# Mutating an antibody Fv against the chemotaxis protein CheW

A phenylalanine in a loop of bacterial CheW, flanked by proline, alanine and glycine, offers an aromatic ring for an antibody to enclose. The structures and binding effects described here all come from computational prediction, and none is a laboratory measurement.

CheW sequence: MSTASLPLPEFVDDEQRQYLTFRVGRDLFGVATRYVREILEFHAITQVPMMPPLVRGVINLRGAVVPIIDLAERFGLGSTELGPRTCIVIVELQDADEAQLMGALVDAVTAVAEIEPRALRQAPAFGSRVPPEYIEDLARVDERFLTLLRMEQVLNVDQIAALAGQRNTPRLSLV

Starting Fv: VH: QVQLLESGAELARPGASVKLSCKASGYTFTGYWMQWVRQRPGQGLEWIGAIDPGNGDTRYSQKFKGKATLTADTSSSTASMQLSSLASEDSAVYYCARLTLDDSYWGQGTSVTVSS VL: DIQMTQSPSSLSASLGGKVTITCKANQDINEYLAWYQHKPGKGPRLLIYYASDLASGISSRFSGSGSGRDYSFSISNLEPEDAATYYCLQSLKWPLTFGGGTKLEIK

Here is the predicted structure of the unmutated complex.
């Protein structure tokens, strides 16, 4: 499968709310387009030993090493099954005044949607399978719920690094 | 296919404790809250509480705090509810359920009878 | 806690008829309301979610409506298998709360 970058839609200013929508399992999610840098077709991911399952691996993006987080794993829904529509959404996040690139592995990218503030809904007690700290808002679009993600929480570098440290297990034997 | 299989009927004396189990299959156990609901004879449904097996978070109806204790074992995909200090009003059918916005799956119900 | 007041507590209706059941919340629940059917010896069955959306595999004879605090549920063209107890359930906030139930008898 090619590693070609998919064209990004043209993004508007911060005052207009556009979301890239994508599917994880049977559910729809959105991330503010201001975070999105690239959408890649799935390609071979270099696994990183001793990482939790949610760190699916890394890729080389024009010389930069970008970790790839399996969003299904992050949400406790198992692992993403690779298919012809599987994508990596490359986002840029701030970490201690530095920009960090992270990849989110998703089942499919669907659209870019503009969501008016009045379409936003409070998240219910258990309406989303996603922890409340990852949820910015819900939106009801075309009789479907779209979970708008707080991506800096979903891809929190410090939390992911802490989980990787907890999974470091000394080798017991080489024979 | 999603299935919730509850443990068998319980007969207990007042003051005893029982532990009810609910074994889940056909879905990722840690991805969904597990709810517990009871129905006393001739009464409506009462929500008892819920557990998130992914992190162990629990919620309880005020009526059942101190009465019910919810746990989950991710290695066996089993949710459990312990009922303590049983009294006659605790005689009921107890259900486990996986509820989402647009779907629900329920166990078959476990009868608990408390008699002196 | 959110309290759900369901009425009537029981009703009787003829085959082919229509019934309507109501639930009123003591605060806004933003349409996070479901309707369940419960028959003795079985687990409850989801009929309507998000106040008005028909659950998968459920007959269009069942319908729901409402917003804010006030919600209604109807069954049209009543059939013998509709005899059951019906419950509303709010899911906006913990603790989840059921209405008191409505026992429907078909005469």
């Amino acid at each position: 499968m090619s590693t070609a970058s998919l064209p990004l839609p043209e993004f508007v200013d911060d005052e207009q709310r556009q979301y890239l929508t994508f599917r994880v399992g049977r559910d729809l999610f959105g991330v503010a387009t201001r975070y999105v840098r690239e959408i890649l077709e799935f390609h071979a991911i270099t696994q990183v030993p001793m990482m939790p399952p949610l760190v699916r691996g890394v890729i080389n993006l024009r010389g930069a090493v970008v970790p790839i987080i399996d969003l299904a794993e992050r949400f406790g829904l198992g692992s993403t099954e690779l298919g012809p529509r599987t994508c990596i959404v490359i986002v840029e996040l701030q970490d201690a005044d530095e920009a960090q690139l992270m990849g989110a592995l998703v089942d499919a990218v669907t659209a870019v949607a503009e969501i008016e503030p009045r379409a936003l809904r409070q998240a219910p007690a258990f309406g989303s399978r996603v922890p409340p700290e990852y949820i910015e808002d819900l939106a009801r679009v075309d009789e479907r719920f779209l979970t708008l993600l707080r991506m800096e929480q979903v891809l929190n570098v410090d939390q992911i690094a802490a989980l990787a440290g907890q999974r470091n297990t000394p080798r017991l034997s080489l024979v | 296919q999603v299935q919730l299989l509850e443990s068998g009927a319980e007969l207990a004396r007042p003051g005893a404790s029982v532990k009810l189990s609910c074994k889940a299959s056909g879905y990722t156990f840690t991805g969904y809250w597990m709810q517990w609901v009871r129905q006393r004879p001739g009464q409506g449904l009462e929500w008892i509480g819920a557990i998130d097996p992914g992190n162990g978070d629990t919620r309880y109806s005020q009526k059942f705090k101190g009465k019910a204790t919810l746990t989950a074992d991710t290695s066996s995909s089993t949710a459990s509810m312990q009922l303590s200090s049983l009294a006659s009003e605790d005689s009921a059918v107890y259900y486990c359920a996986r509820l989402t916005l647009d779907d629900s799956y329920w166990g078959q119900g476990t009868s608990v009878t408390v008699s002196s | 806690d959110i309290q759900m007041t369901q009425s009537p507590s029981s009703l009787s209706a003829s085959l082919g008829g229509k019934v309507t059941i109501t639930c009123k919340a003591n605060q806004d629940i933003n349409e996070y309301l479901a309707w369940y059917q419960h028959k003795p010896g079985k687990g409850p069955r989801l009929l309507i979610y998000y106040a008005s959306d028909l659950a998968s595999g459920i007959s269009s004879r069942f319908s729901g409506s409402g917003s804010g605090r006030d919600y209604s549920f109807s069954i049209s063209n009543l059939e013998p298998e509709d005899a059951a107890t019906y419950y509303c359930l709010q899911s906006l906030k913990w603790p989840l709360t059921f209405g008191g139930g409505t026992k429907l008898e078909i005469k």

Antibody residues are marked VH or VL and numbered sequentially along each chain; unmarked residues belong to CheW. Initially, the phenylalanine, Phe126, lies among VH Trp33 and Leu99 and VL Ser91, Trp94 and Leu96. Each round mutates the parent sequence, the best design so far, and is judged against it.

## Round 1

VH Leu101→Trp enlarges a residue lying against Pro124, Gly127 and Phe145. VL Tyr50→Phe removes a hydroxyl beside Arg140 and Phe145, and VL Leu96→Phe adds a ring against Phe126. With these mutations, the binder is predicted to bind far less avidly. No reliable pose emerges, so crowding is only a possible explanation, and the parent sequence stands.

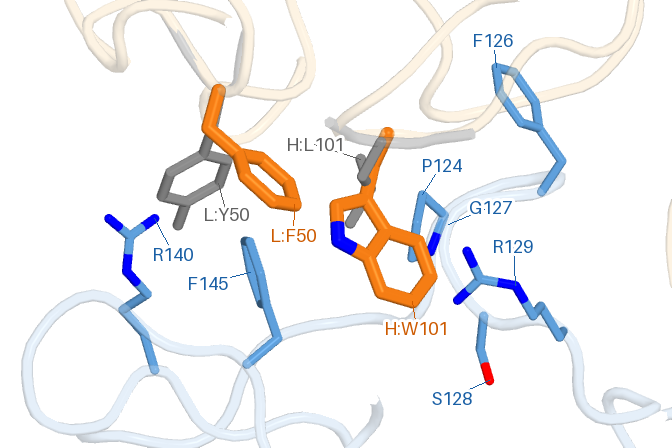
VH Leu101→Trp and VL Tyr50→Phe are overlaid on the parent's pose near Pro124, Arg140 and Phe145, with old side chains gray, new ones orange and CheW residues blue. Throughout, dashed lines are the polar contacts of just the one model drawn; only those that persist from model to model count as bonds in the text.

## Round 2

VL Trp94→Val shrinks a CDR-L3 residue that covers Ala125 and Phe126. The prediction is a probable gain in affinity, and the variant becomes the parent sequence. Valine retains only Phe126, which now meets VH Gln35 and Trp47 and leaves VH Leu99. VH Thr30 gains a hydrogen bond to the Gly76 backbone, and VH Arg98 escapes the like charge of Arg26. In this pose, the smaller residue may let Phe126 settle more comfortably.

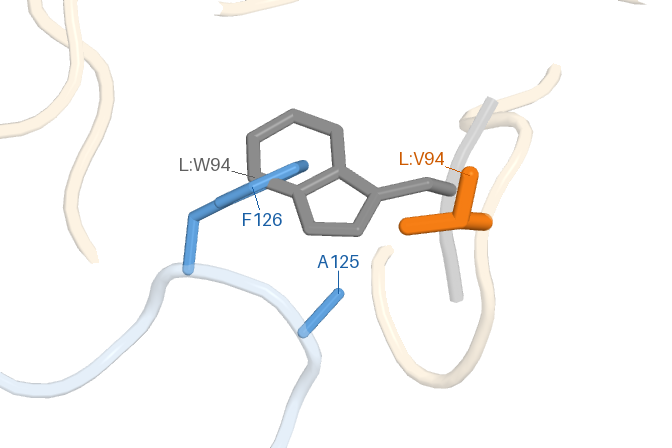
VL Trp94→Val is shown with Ala125 and Phe126.

## Round 3

VH Gly31→Tyr adds a ring where glycine grazes Phe75–Leu77 and Arg129. VL Asn30→Gln lengthens a residue just reaching Arg121, and VL Leu92→Glu replaces one that packs on Gln122 and bonds backbone to backbone with Ala125. The variant is expected to be less able to bind and is dropped. The tyrosine and glutamine make new hydrogen bonds, but perhaps too little is gained: the glutamate abandons Gln122, VH Thr28 leaves Leu77, and VH Thr30 loses Gly76.

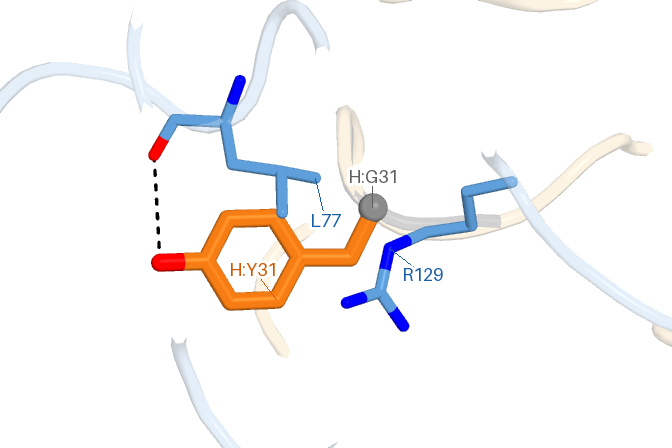
VH Gly31→Tyr appears beside Leu77 and Arg129, with the parent overlaid on the new pose.

## Round 4

VH Gly31→Ser alters the same glycine, VH Thr100→Ser trims a residue brushing Phe126 and Gly127, and VL Asp53→Asn neutralizes the salt-bridge partner of Arg140. Modelled binding weakens, so the parent sequence remains. Neither serine makes substantial contact, and the VH Thr28 and Thr30 contacts disappear again. Asparagine still hydrogen-bonds to Arg140, but the missing charge attraction could contribute.

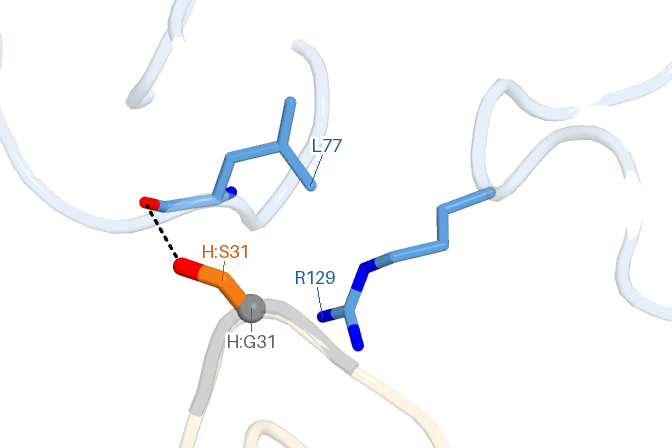
VH Gly31→Ser appears beside Leu77 and Arg129, with the parent overlaid on the new pose.

## Round 5

VH Gln35→Met changes a neighbor of Phe126, VL Asn30→Ser shortens the residue near Arg121, and VL Ser91→Asp alters one whose backbone bonds to that of Ala125. The computed result is a likely loss in affinity, and none is kept. Methionine preserves its contact, but the new serine has no stable partner, the Ala125 bond breaks, and VH Thr28 and Thr30 again disengage. A carboxylate may be poorly suited to the nonpolar Pro124 and Ala125.

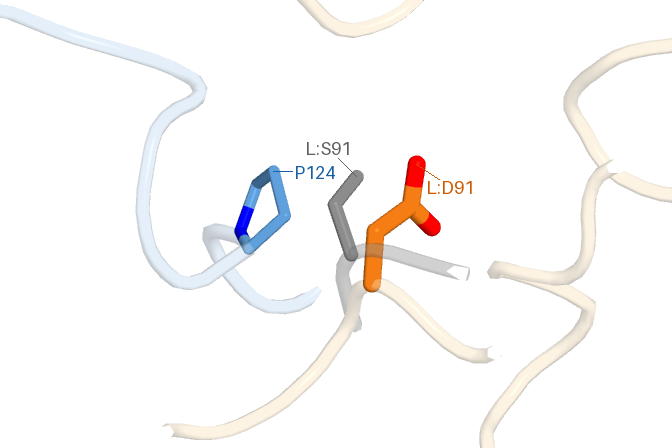
VL Ser91→Asp is shown with Pro124.

## Round 6

VH Tyr32→Asn removes a ring that lies against Arg129 and hydrogen-bonds to it. This mutation is expected to leave the binder less able to bind, and it is discarded. Asparagine scarcely reaches the arginine, while VH Thr28 and Thr30 lose Leu77 and Gly76. In the present pose, the tyrosine appears to steady CDR-H1 on the target.

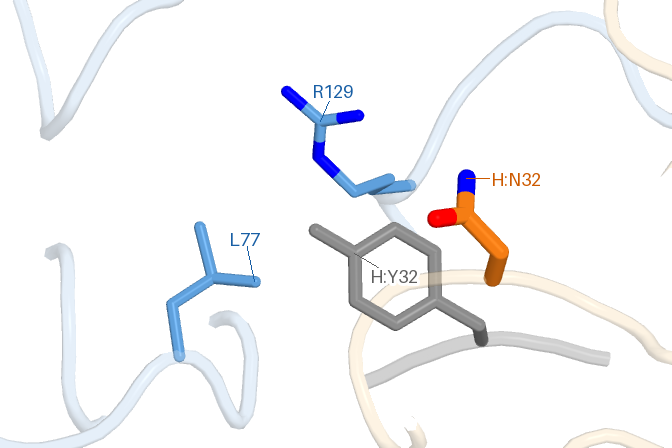
VH Tyr32→Asn is shown with Leu77 and Arg129.

## Round 7

VL Tyr50→Met replaces a residue that hydrogen-bonds to Arg121 and rests on Arg140 and Phe145. With methionine, the binder is predicted to bind much less avidly, so tyrosine stays. The complex cannot be modelled with confidence. Both the ring and its hydroxyl plausibly matter, which would also fit the phenylalanine variant of round 1.

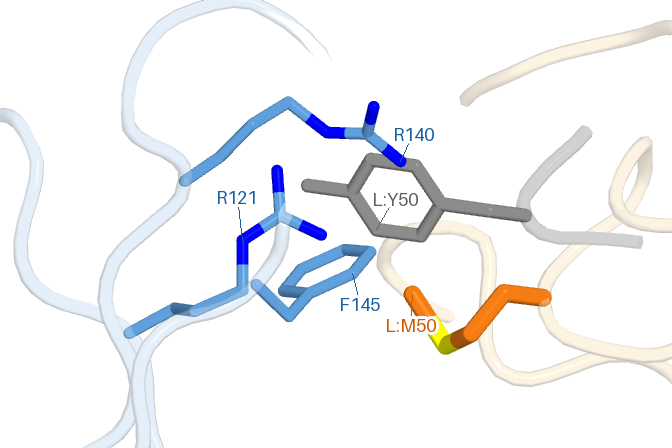
VL Tyr50→Met is shown with Arg121, Arg140 and Phe145.

## Round 8

VH Gly54→Arg adds charge at a CDR-H2 position with no stable contact. VL Tyr32→Asn shortens a residue that bonds to the Gln122 backbone and covers Pro124 and Leu138, while VL Val94→Trp restores the original ring beside Phe126. Predicted affinity rises, and all three enter the parent sequence.

The pose shifts. Asparagine keeps the Gln122 bond, tryptophan regains Ala125, and VH Leu99 and Leu101 recover Phe126 and Pro124, although VH Thr30 loses Gly76. The arginine skims Glu133 and Tyr134, possibly offsetting a new repulsion between VH Asp52 and Glu133. No mutation can be credited alone, but the preference at VL 94 seems to depend on its surroundings.

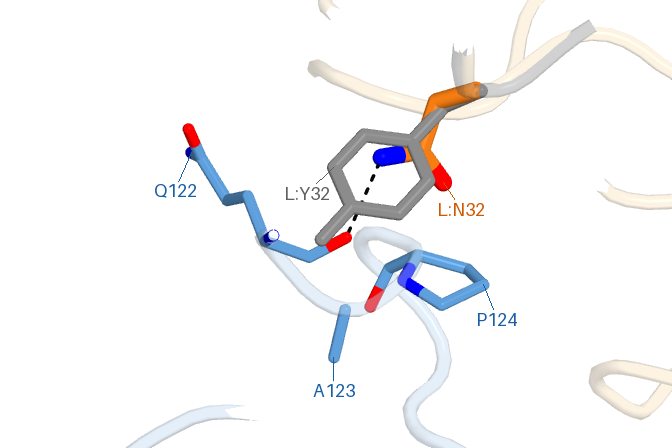
VL Tyr32→Asn appears beside Gln122, Ala123 and Pro124, with the parent overlaid on the new pose.

## Round 9

VH Thr28→Asn changes a residue that now packs on Gly76 and bonds to its backbone. VH Gly31→Leu adds bulk near Pro131, and VL Ser91→Tyr enlarges the partner of Ala125 and Phe126. The variant is predicted to bind less well and is set aside. The Gly76 and Ala125 bonds survive, leucine reaches Leu77 and Arg129, and tyrosine adds Pro124. However, VH Asp102 loses a salt bridge to Arg129, which may outweigh the added packing.

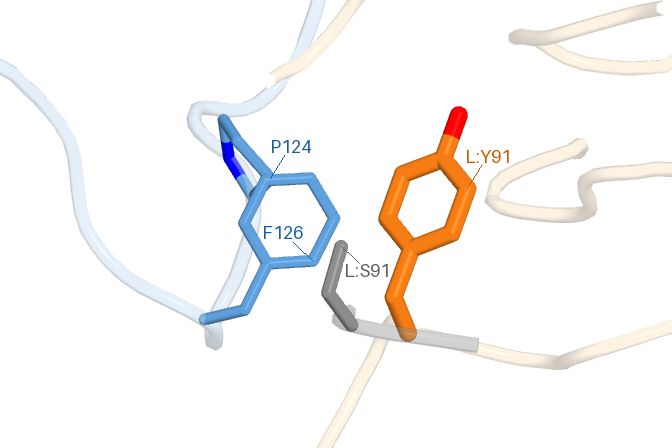
VL Ser91→Tyr is shown with Pro124 and Phe126.

## Round 10

VH Tyr32→Pro replaces a ring that now only grazes Leu77 and Arg129. VH Leu99→Phe alters a contact with Phe126, and VH Thr100→Ser trims a residue brushing Phe126 and Ser128. Together they are expected to produce more avid binding, and they are carried forward.

Proline has no stable contact, phenylalanine meets Phe126 as VH Trp33 withdraws, and serine lies against Arg129. VH Arg54 packs on Pro131 and pairs with Glu133. Aromatic contact and a better-seated Arg129, bridged to VH Asp102 and Asp103, could explain the gain despite the nearby like charge of VH Arg98.

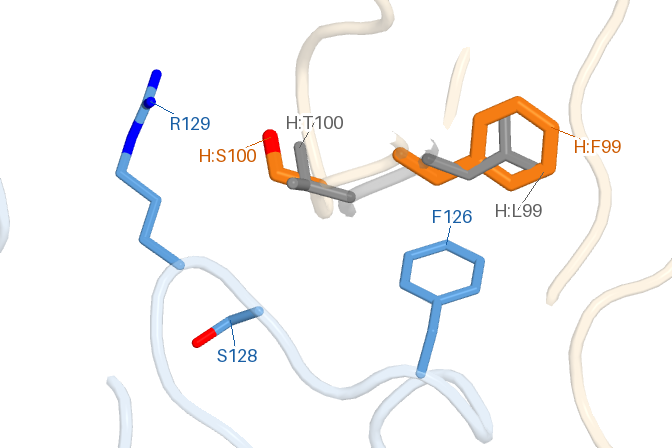
VH Thr100→Ser and Leu99→Phe are shown with Phe126, Ser128 and Arg129.

## Round 11

VH Arg54→Val removes the partner of Pro131 and Glu133, VL Asn32→Ile removes the amide bonded to Gln122, and VL Ser91→Trp adds bulk at Ala125 and Phe126. A large loss in affinity is predicted, leaving the parent sequence unchanged. Isoleucine and tryptophan both reach Pro124, but valine finds no partner, and the salt bridges to Arg129 vanish. Hydrophobic contact seems a poor exchange for these polar interactions.

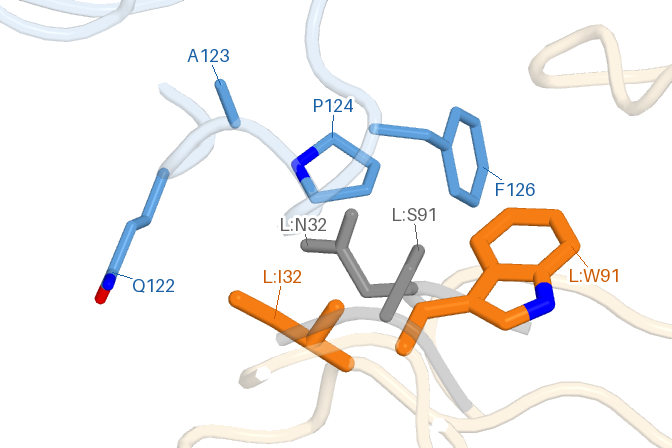
VL Ser91→Trp and Asn32→Ile are shown with Gln122, Pro124 and Phe126.

## Round 12

VH Gly31→Leu enlarges a residue near Phe75 and Pro131, VH Arg54→Phe removes the charge facing Glu133, and VL Trp94→Ser takes the ring from Ala125 and Phe126. The variant is expected to be far less able to bind and is rejected. Leucine makes only glancing contact, the new phenylalanine nothing stable, and serine keeps Phe126 alone. VH Phe99 and Leu101 lose Phe126 and Pro124, suggesting a poorly seated loop as well as lost charge pairing.

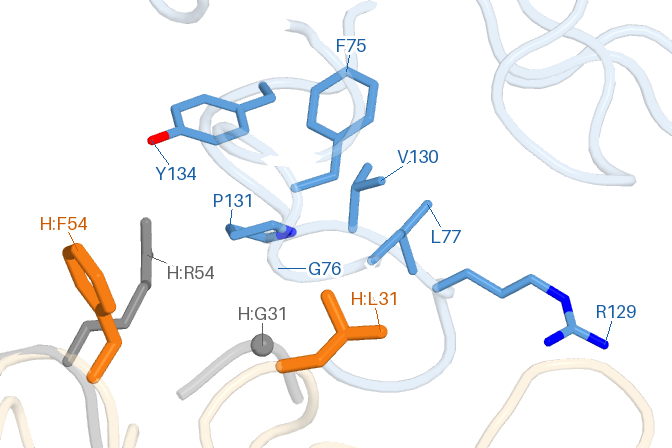
VH Gly31→Leu and Arg54→Phe are shown with Phe75, Arg129, Pro131 and Tyr134.

## Round 13

VH Leu101→His makes a more polar residue of one touching Pro124, Ser128, Leu138 and Phe145. VL Leu92→Phe changes a contact with Gln122, and VL Trp94→Tyr one with Ala125 and Phe126. Modelled binding is much weaker, and none is retained. The VL replacements keep their partners, but histidine loses Ser128 and the Arg129 salt bridges break. An imidazole in this largely nonpolar patch might unsettle the adjacent CDR-H3 aspartates.

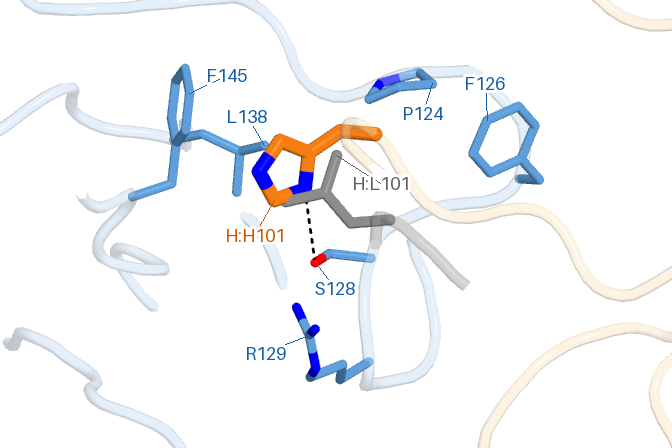
VH Leu101→His is shown with Pro124, Ser128, Leu138 and Phe145.

## Round 14

VH Thr28→Val removes a hydroxyl at the Gly76 contact, VH Arg98→Val removes the like charge near Arg129, and VL Leu92→Tyr places a ring at Gln122. Computed affinity falls sharply, so the parent sequence holds. Without a trustworthy pose, the cause is unresolved. Arginine at the base of CDR-H3 often supports the loop, a role that could outweigh its repulsion.

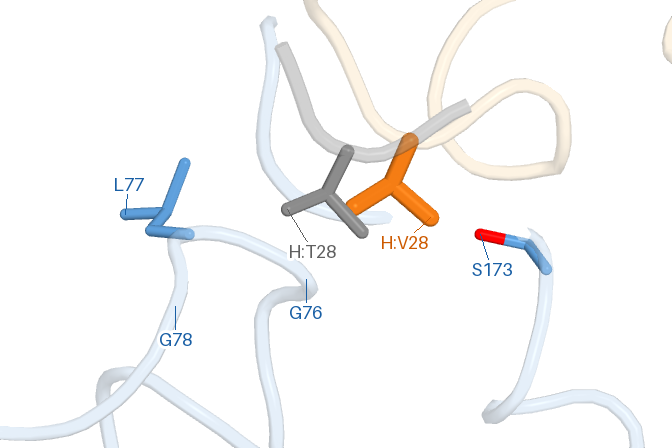
VH Thr28→Val is shown with Gly76, Leu77 and Gly78.

## Round 15

VH Gly31→Leu again adds bulk near Phe75 and Pro131, VH Arg54→Pro replaces the partner of Pro131 and Glu133, and VH Phe99→Leu reverts a contact with Phe126. The variant is expected to bind less well and is not adopted. VH Leu99 keeps Phe126, but the other replacements make no lasting contact, and VH Thr28 no longer packs on Gly76. Losing the Glu133 salt bridge may contribute, as in rounds 11 and 12.

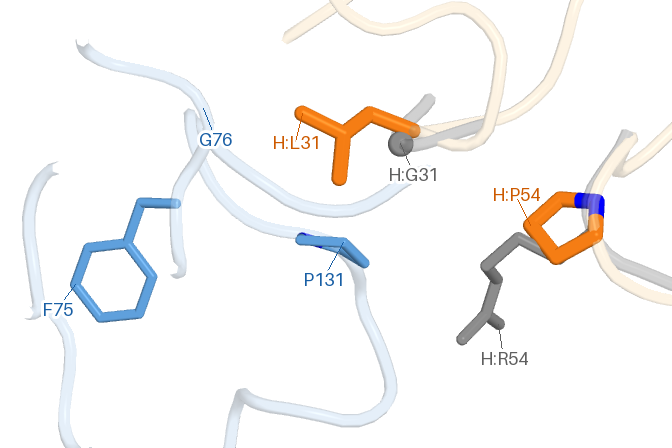
VH Arg54→Pro and Gly31→Leu appear with Phe75, Gly76 and Pro131, with the parent overlaid on the new pose.

## Round 16

VL Tyr49→Ile changes a framework residue resting on Phe145. With isoleucine, the binder is predicted to bind far less avidly, and tyrosine is kept. The Phe145 contact persists, yet VH Asp102 loses its bridge to Arg129 and VL Asn30 its hydrogen bond to Gln122. The ring may therefore help position neighboring loops.

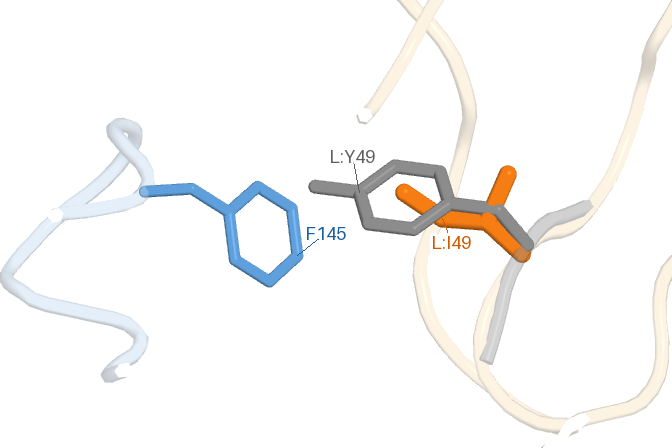
VL Tyr49→Ile appears beside Phe145, with the parent overlaid on the new pose.

## Round 17

VH Thr28→Gln lengthens the residue that packs on Gly76 and bonds to its backbone. The prediction is no real difference in affinity, so the parent sequence is retained. Glutamine keeps the packing without the bond, while VL Glu31 gains a salt bridge to Arg121. The two changes may offset each other.

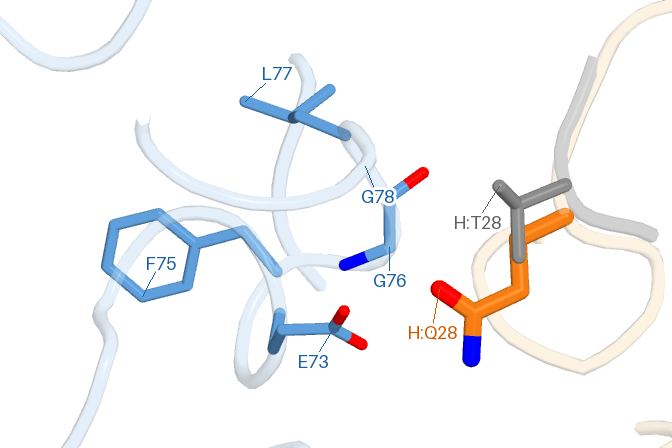
VH Thr28→Gln is shown with Phe75, Gly76 and Leu77.

## What CheW asks of a binder

The best design is that of round 10, predicted to bind far better than the starting Fv, with a confidently modelled interface. It carries VH Tyr32→Pro, Gly54→Arg, Leu99→Phe and Thr100→Ser, together with VL Tyr32→Asn.

Final Fv: VH: QVQLLESGAELARPGASVKLSCKASGYTFTGPWMQWVRQRPGQGLEWIGAIDPRNGDTRYSQKFKGKATLTADTSSSTASMQLSSLASEDSAVYYCARFSLDDSYWGQGTSVTVSS VL: DIQMTQSPSSLSASLGGKVTITCKANQDINENLAWYQHKPGKGPRLLIYYASDLASGISSRFSGSGSGRDYSFSISNLEPEDAATYYCLQSLKWPLTFGGGTKLEIK

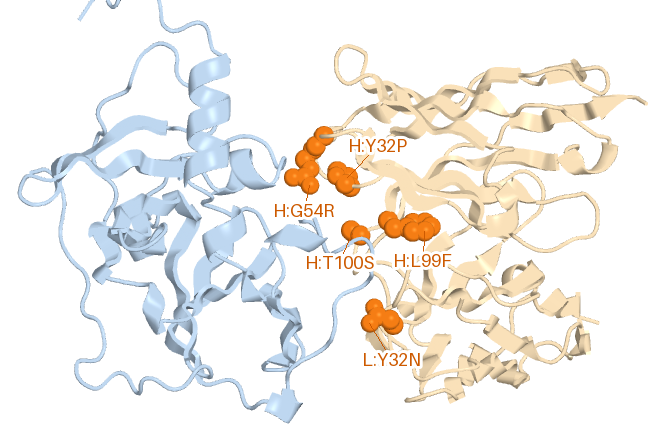
The final complex shows CheW in pale blue and the binder in pale orange, with side chains that differ from the start as orange spheres.

The predictions favor a hydrophobic enclosure for Phe126, formed by VH Phe99 and VL Trp94 and Leu96, with a small serine at VL 91 bonding through its backbone to Ala125. Beside it, VH Leu101 suits the patch of Pro124, Leu138 and Phe145. The tyrosines at VL 49 and 50, both against Phe145, have the most direct support, since replacing either alone brings a large predicted loss.

Around this core, the models favor complementary charges: VH Asp102 and Asp103 for Arg129, VH Arg54 for Glu133, and VL Asp53 for Arg140. Small polar residues complete the rim, with VL Asn30 and Asn32 at Gln122 and VH Ser100 at Arg129, while VH 28 tolerates threonine or glutamine.

The predictions discourage replacing VH Gly31, adding bulk or charge at VL 91, and exchanging VH Arg54 for a nonpolar residue, although each was tested only alongside other mutations. Above all, they disfavor extra packing that comes at the cost of the salt bridges to Arg129.